The target is a bacterial response regulator receiver protein.

Target sequence: MLAQNRDDLFAVLRHLKLLLVEDDELIRDSLALFFANEGCRLEVQASAEDGLQLVRVREFDVVITDFRLPGMSGLEFLRILQEMQPEAQKILLTAYMNEEVLAEAFRLGVHEFIEKPIATEDIEEALARLIRRRSPTRPTLPGGV

Starting binder sequence: PSRRERRIERLEERLAELEQLVKDNLINPETAKEMVEKLKVKLEASKGDPEEYEQVFGLIEFNYGIIFRAPRNKKRNLEEMEEIREELEELQ

Here is the predicted structure of the unmutated complex.
């Protein structure tokens, strides 16, 4: 991703409410640092159950969850989230995907997937695609923008 | 409120947000450097597990990216704060 497009991406993201559900402390802390360094508001939870408690009292624009979580799985979490906050954009963080998992994720409206190990470029590209889909494209009227 | 008054309010809100980011050290690379040191210890411990090794190495690279970007991000925020202060002075 070009540096200019990266700056434009984070200018939008700074106004959004972001949630991460991830049980691995090192991954969770690394992502928290990444978003904090860009000035974004990221809420972090170590479990899907704690994530749902927060979702009951706060609205989120983007939710990132690990697929494999102890207890409630990431897909179960996203299924409940879809009922509670259908406008929330969903990103699934995963080390491994098969066709059945992908099909269920798509049915739940998962918009982006990020493979582990996490890389800056993959996160930025996924978020950029997600923001483009979220923002309505205004048709250009005759004579210009 | 007038259009000028709304602009002033938005600029003051943005300035407060930037001041908080700079003040709270949310762009502080020292925290990411501490994370890299923790990850280096875990990387050595993971040499017997290729999948874990790759994951930890990826996190090290990820945190180095944070460290390298932090000075640029801070500079950008300070420059924007100065621009906002100049605009507010002109509007008031």
């Amino acid at each position: 991703m070009l540096a200019q497009n990266r700056d434009d991406l984070f200018a939008v993201l700074r106004h959004l409410k972001l949630l991460l559900v991830e049980d691995d402390e090192l991954i969770r802390d690394s992502l928290a640092l990444f978003f904090a360094n860009e000035g974004c508001r990221l809420e972090v939870q170590a479990s899907a159950e704690d994530g749902l408690q927060l979702v009951r009292v706060r609205e989120f624009d983007v939710v990132i969850t690990d697929f494999r979580l102890p207890g409630m799985s990431g897909l179960e979490f996203l299924r409940i989230l879809q009922e509670m906050q259908p406008e929330a954009q969903k990103i699934l963080l995963t080390a491994y995907m098969n066709e059945e998992v992908l099909a269920e994720a798509f049915r739940l409206g998962v918009h982006e997937f990020i493979e582990k190990p996490i890389a800056t470029e993959d996160i930025e590209e996924a978020l950029a695609r997600l923001i483009r889909r979220r923002s309505p494209t205004r048709p250009t009227l005759p004579g210009g923008v | 409120p007038s259009r000028r008054e709304r602009r002033i309010e938005r600029l003051e809100e943005r300035l407060a947000e930037l001041e908080q980011l700079v003040k709270d050290n949310l762009i502080n690379p020292e925290t990411a450097k501490e994370m890299v040191e923790k990850l280096k210890v875990k990387l050595e411990a993971s040499k017997g597990d290729p999948e874990e090794y790759e994951q930890v190495f990826g996190l090290i690279e990820f945190n180095y990216g944070i460290i390298f970007r932090a000075p640029r991000n801070k500079k950008r925020n300070l420059e924007e704060m100065e621009e906002i202060r100049e605009e507010l002075e002109e509007l008031q």

Every structure and binding outcome described here comes from a computer prediction, and none has been measured.

The first mutant is A70->D, in the binder's third helix, where alanine only grazes target N37. Predicted binding deteriorates sharply, and the starting design remains the running best. The aspartate finds no lasting partner, and binder R14 is no longer near target R14. Aspartate is a poor helix former and is costly to shield from water, either of which could explain the loss.

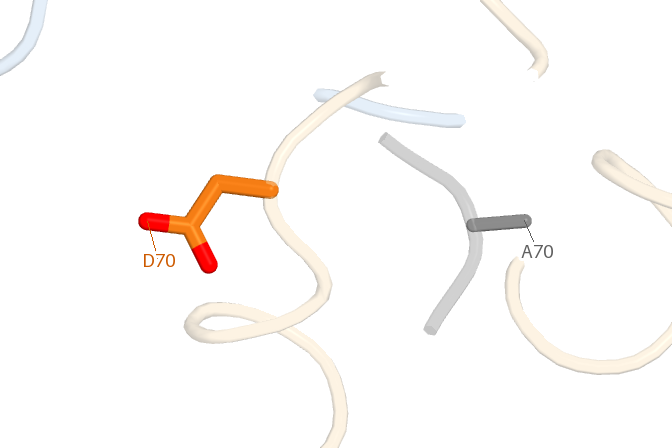
A70->D, with the old binder overlaid on the new pose; close-ups show the old side chain in gray, the new in orange and target residues in blue, though none is near enough here. Only one of the repeated predictions is pictured each time, with dashes for its possible hydrogen bonds; only those that persist from model to model count as bonds in the text.

Next is F62->Y, also in helix 3. The phenylalanine nestles among target S30, L31, F34, I118, A119, T120 and I123. The mutant is predicted to associate less readily than the running best. Tyrosine keeps only target L31 and T120. Some contacts form elsewhere, but binder L59 leaves target I118, and binder R76 loses its salt bridge to target D7. This largely nonpolar pocket probably has little room for a hydroxyl.

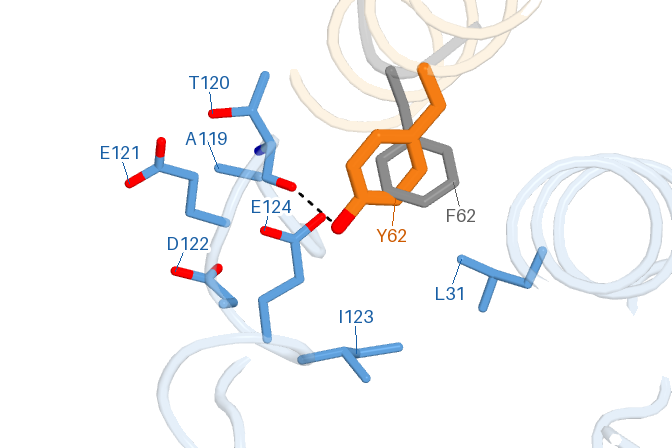
F62->Y with target L31 and A119 through E124.

T31->L changes a threonine in binder helix 2 that rests against target L33. The model suggests this mutant binds more strongly, and it becomes the running best. Leucine touches the same target residue, so the gain needs no new partner. It likely offers a better hydrophobic match, and it also suits a helix better than the beta-branched threonine does.

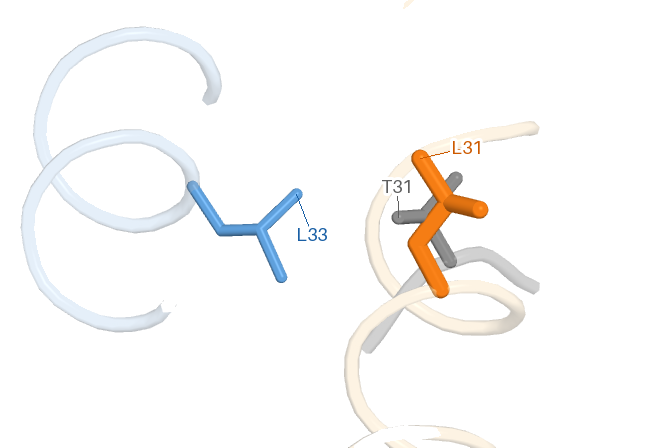
T31->L with target L33.

I66->A shortens a helix 3 side chain that lies across target L33, F34 and N37. I'd call it a heavy loser for predicted binding. Alanine merely brushes target N37 and reaches neither hydrophobic residue. The isoleucine's bulk seems necessary to cover this patch.

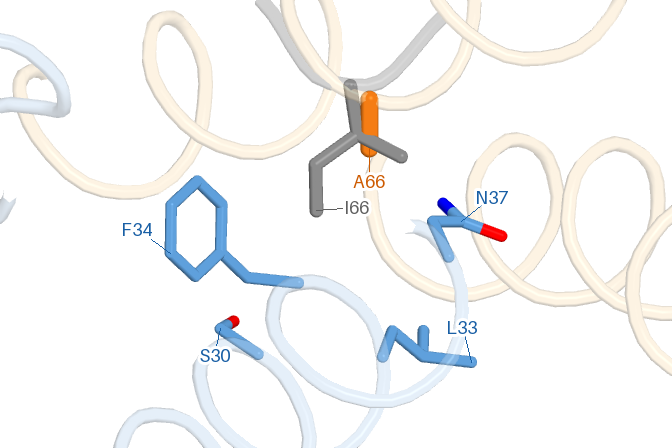
I66->A with target S30, L33, F34 and N37.

N63->R replaces a helix 3 asparagine that hydrogen-bonds to target S30. Computed binding falls steeply. Arginine still makes that bond and also leans against the serine, while binder L26 gains contact with target A36. However, binder N25 loses its hydrogen bonds to target N37, and binder N28 leaves target L33. The long side chain may unsettle the nearby loop, a reminder that keeping one hydrogen bond does not preserve an interface.

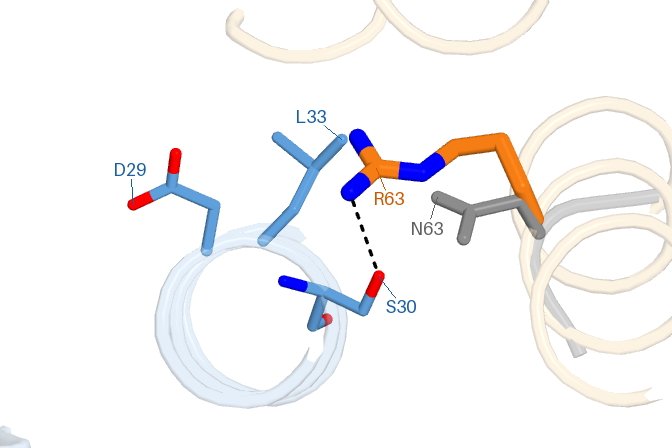
N63->R with target D29, S30 and L33.

F62->E puts a charge in place of the binder ring that fills the pocket around target L31, F34 and I123. In the prediction, this mutant associates far less readily than the running best. Glutamate touches target F34 and hydrogen-bonds to target T120, but gives up the rest of the pocket. Binder Q55 gains a backbone hydrogen bond to target I118, while binder N25 parts from target N37 and binder M35 from target L26. As with tyrosine, a polar group appears poorly suited to this site.

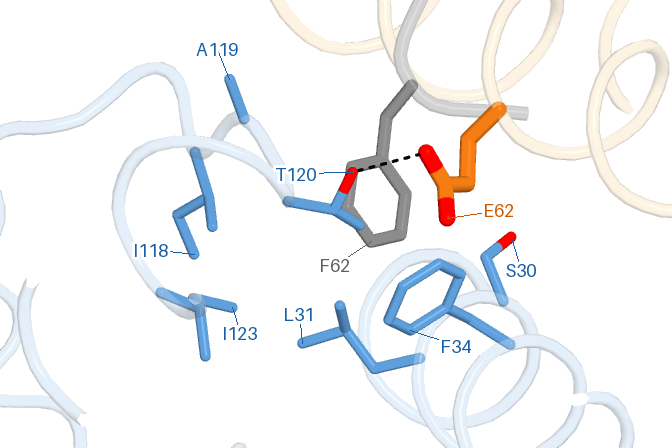
F62->E with target S30, L31, F34, I118, A119, T120 and I123.

E17->D trims a glutamate in binder helix 1 that has no persistent contact with the target in the running best. The mutant is expected to bind about as strongly and is not kept. Aspartate has no regular partner either, so a neutral result is unsurprising for a substitution that preserves the charge.

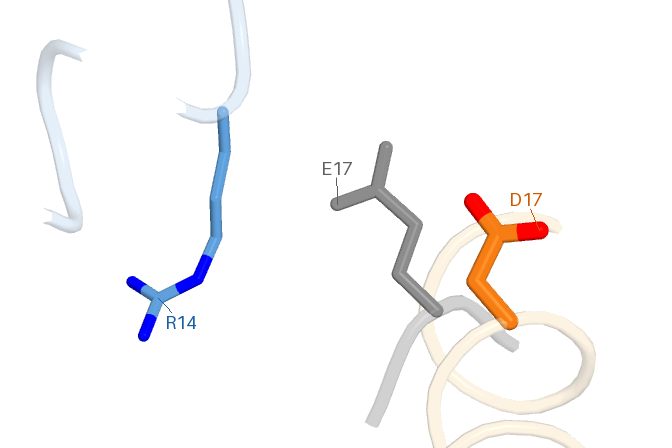
E17->D with target R14.

F62->Y now returns on the binder carrying L31, with the phenylalanine again seated between target S30, L31, F34 and the stretch from I118 to I123. I'd call it a big loser in predicted binding. Tyrosine touches target L31, F34 and T120 only. Once more, binder L59 loses target I118 and binder R76 loses target D7. The repeat strengthens the inference that the hydroxyl keeps the ring from seating properly.

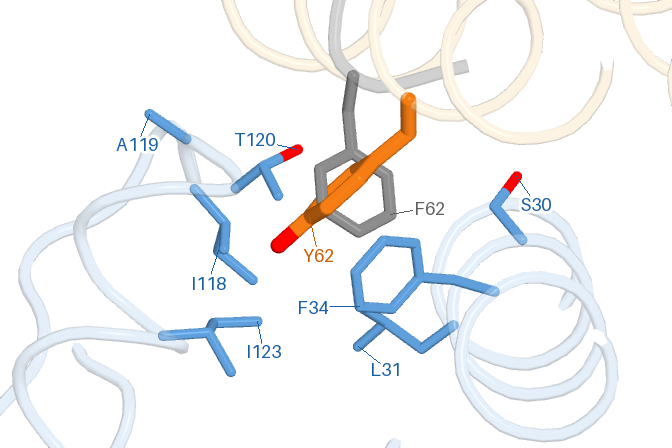
F62->Y in the T31->L background, with target S30, L31, F34, I118, A119, T120 and I123.

Y64->K exchanges a helix 3 tyrosine that makes no sustained contact with the target. Predicted binding improves, and K64 joins L31 in the running best. The lysine also stays clear of the target, but a hydrogen bond appears between binder E51 and target Y96. Any benefit is probably indirect, perhaps through how the binder's helices settle, and the contacts do not establish the cause.

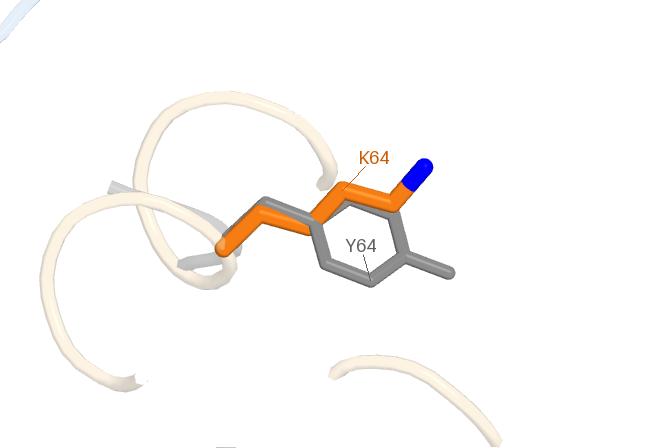
Y64->K, with no target residue close enough to draw.

L26->G removes a side chain from the loop between binder helices 1 and 2, where leucine touches target A36. The mutant is modelled as associating less readily, so leucine stays. Glycine has no stable contact, and both the bond from binder E51 to target Y96 and a salt bridge from binder R69 to target E124 disappear. The substitution likely costs a hydrophobic contact and loosens the loop as well.

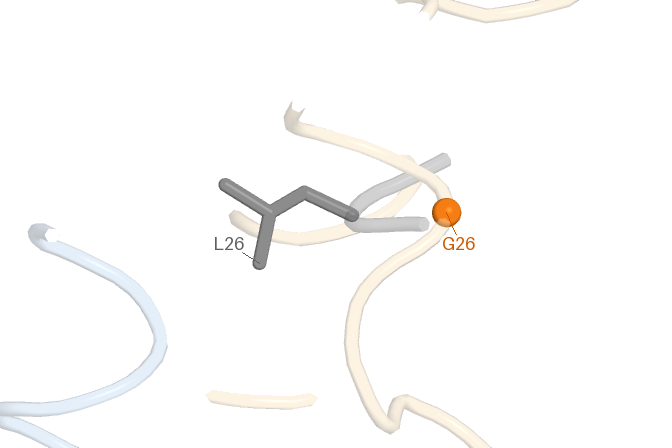
L26->G, with the old binder overlaid on the new pose and no target residue within drawing range.

L21->F alters a leucine in binder helix 1 that sits against target A36 and G39. This mutant is predicted to bind more strongly and becomes the running best, carrying L31 and K64 with it. Phenylalanine keeps both partners and extends to target C40. Small target residues leave their backbone accessible, and a broad, flat ring plausibly covers such a surface better than leucine.

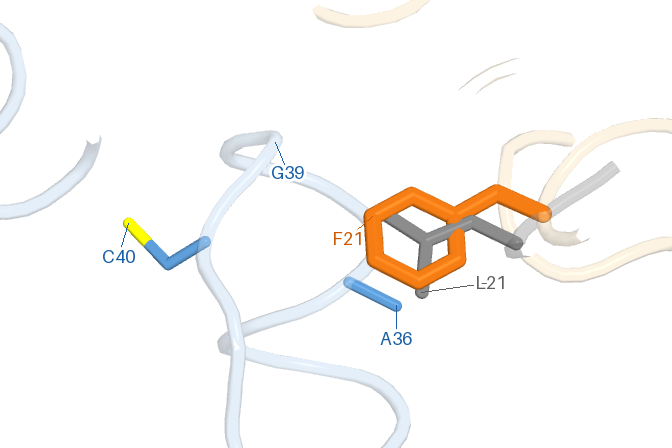
L21->F with target A36, G39 and C40.

R10->F swaps an arginine in binder helix 1 that has no regular partner on the target. I'd call it neutral for predicted binding, and it is not carried forward. The ring makes only glancing contact with target H15, apparently too little for an added aromatic to pay off.

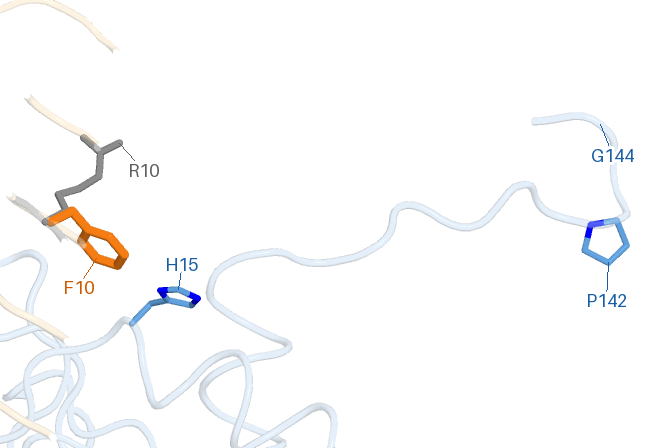
R10->F with target H15, P142 and G144.

F21->P replaces the binder ring covering target A36, G39 and C40. Binding deteriorates greatly in the computation. Proline holds none of these contacts, and binder R14 loses its hydrogen bond to the backbone of target G39. Binder R69 leaves target R6 and E38, while binder I27, N73 and R76 pick up contacts around target N37 and E38. Proline lacks a backbone NH, so it probably distorts helix 1 besides leaving the patch bare.

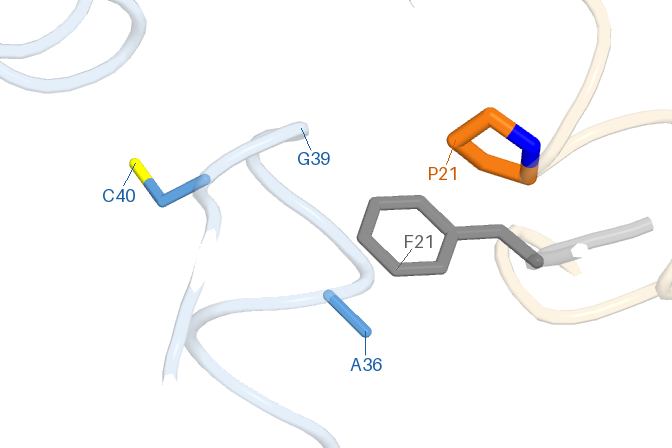
F21->P with target A36, G39 and C40.

A70->G removes the binder methyl group that lightly touches target N37. The mutant is expected to associate less readily than the running best. Glycine still skims the same residue, so the contacts explain little. Its flexibility may destabilize helix 3.

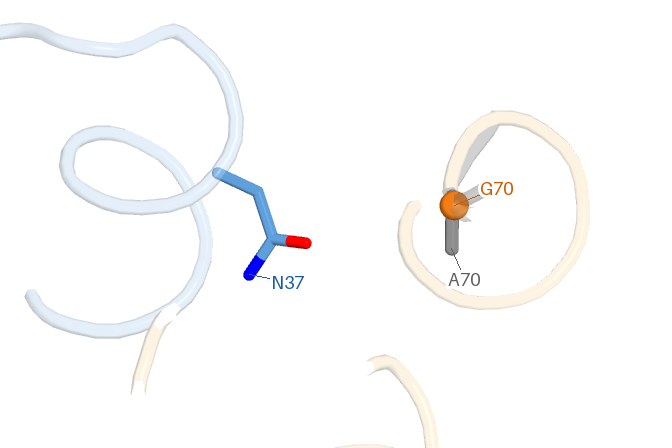
A70->G with target N37.

A70->F instead enlarges that binder alanine at the edge of target N37. The model indicates weaker binding. Despite its size, the ring achieves only the same faint touch. With aspartate, glycine and phenylalanine all faring worse, the likeliest reading is that this position suits a small, uncharged residue that favors a helix.

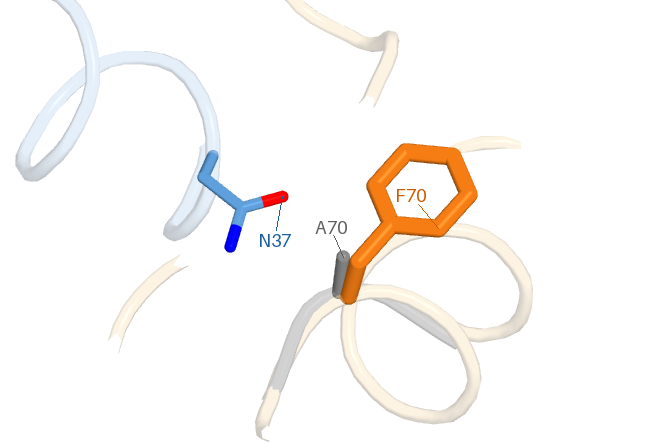
A70->F with target N37.

Q55->N shortens a glutamine in binder helix 3 that lies against target K116 and P117. I'd call this one neutral in predicted binding, and glutamine stays. Asparagine only just reaches those residues, and binder L59 loses contact with target S30. These particular contacts seem to have some slack.

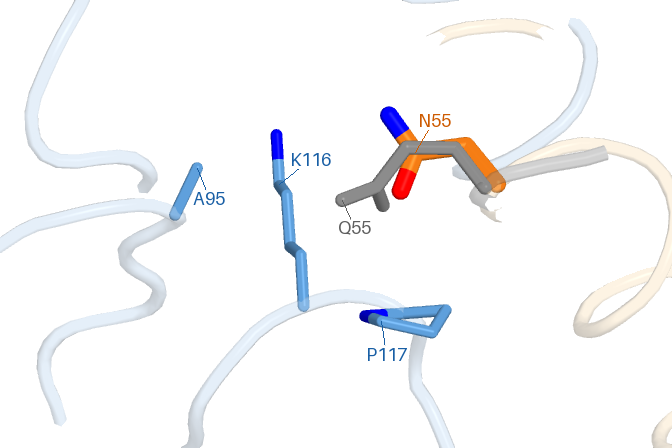
Q55->N with target A95, K116 and P117.

I66->Y places an aromatic where the binder's isoleucine spans target L33, F34 and N37. Predicted binding declines. Tyrosine keeps those partners, and binder E13 gains a salt bridge to target R41, but binder M35 leaves target L26 and binder L59 leaves target S30. Read alongside the alanine mutant, this suggests a size preference: too small uncovers the patch, while too large displaces other contacts.

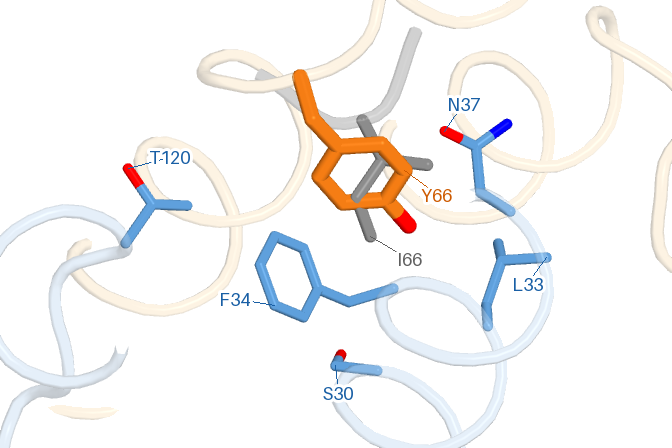
I66->Y with target S30, L33, F34, N37 and T120.

R69->N replaces a helix 3 arginine that forms salt bridges with target E38 and E124 while pressing against the like-charged target R6. The mutant is predicted to associate about as readily as the running best, which is retained. Asparagine keeps none of these contacts. Relief from repulsion may offset the lost attraction, or the salt bridges may simply be worth little.

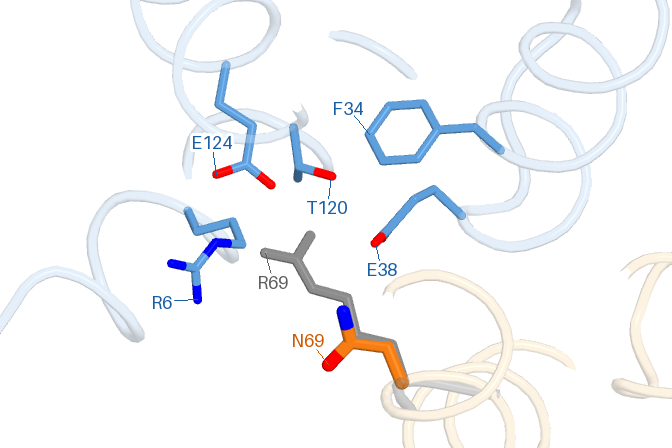
R69->N with target R6, F34, E38, T120 and E124.

The best design overall combines L21->F + T31->L + Y64->K. It is predicted to bind far better than the starting design, with a confidently modelled interface.

Final binder sequence: PSRRERRIERLEERLAELEQFVKDNLINPELAKEMVEKLKVKLEASKGDPEEYEQVFGLIEFNKGIIFRAPRNKKRNLEEMEEIREELEELQ

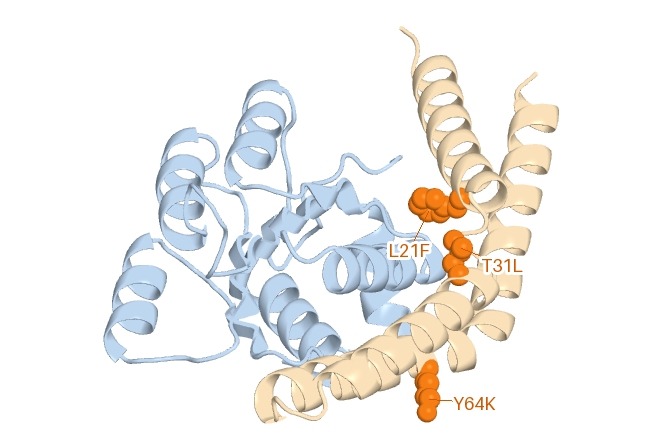
The whole final complex, with the target in pale blue, the binder in pale orange and the side chains that differ from the start as orange spheres.

For this target, the predictions favor a hydrophobic center supplied by binder helix 3. Position 62 wants phenylalanine in the pocket lined by target L31, F34, I118 and I123. Position 66 wants a medium-sized nonpolar side chain such as isoleucine over target L33 and F34. Beside them, the compact binder N63 hydrogen-bonds to target S30. Binder L59 contacts target L26, I27, S30 and I118, though it was never substituted.

Around that center, the predictions favor more nonpolar coverage: binder F21 over target A36, G39 and C40, binder L26 against target A36, and binder L31 against target L33. They also prefer alanine at binder position 70 and lysine over tyrosine at 64, although neither has much direct contact. Binder positions 10, 17, 55 and 69 tolerate the substitutions tried, with no predicted gain.

The changes to avoid in the binder are a hydroxyl or charge at 62, a much smaller or bulkier residue at 66, arginine at 63, proline at 21, glycine at 26, and aspartate, glycine or phenylalanine at 70. Overall, the predictions favor well-fitted nonpolar side chains on intact helices, and new polar contacts do not appear to make up for disturbing them.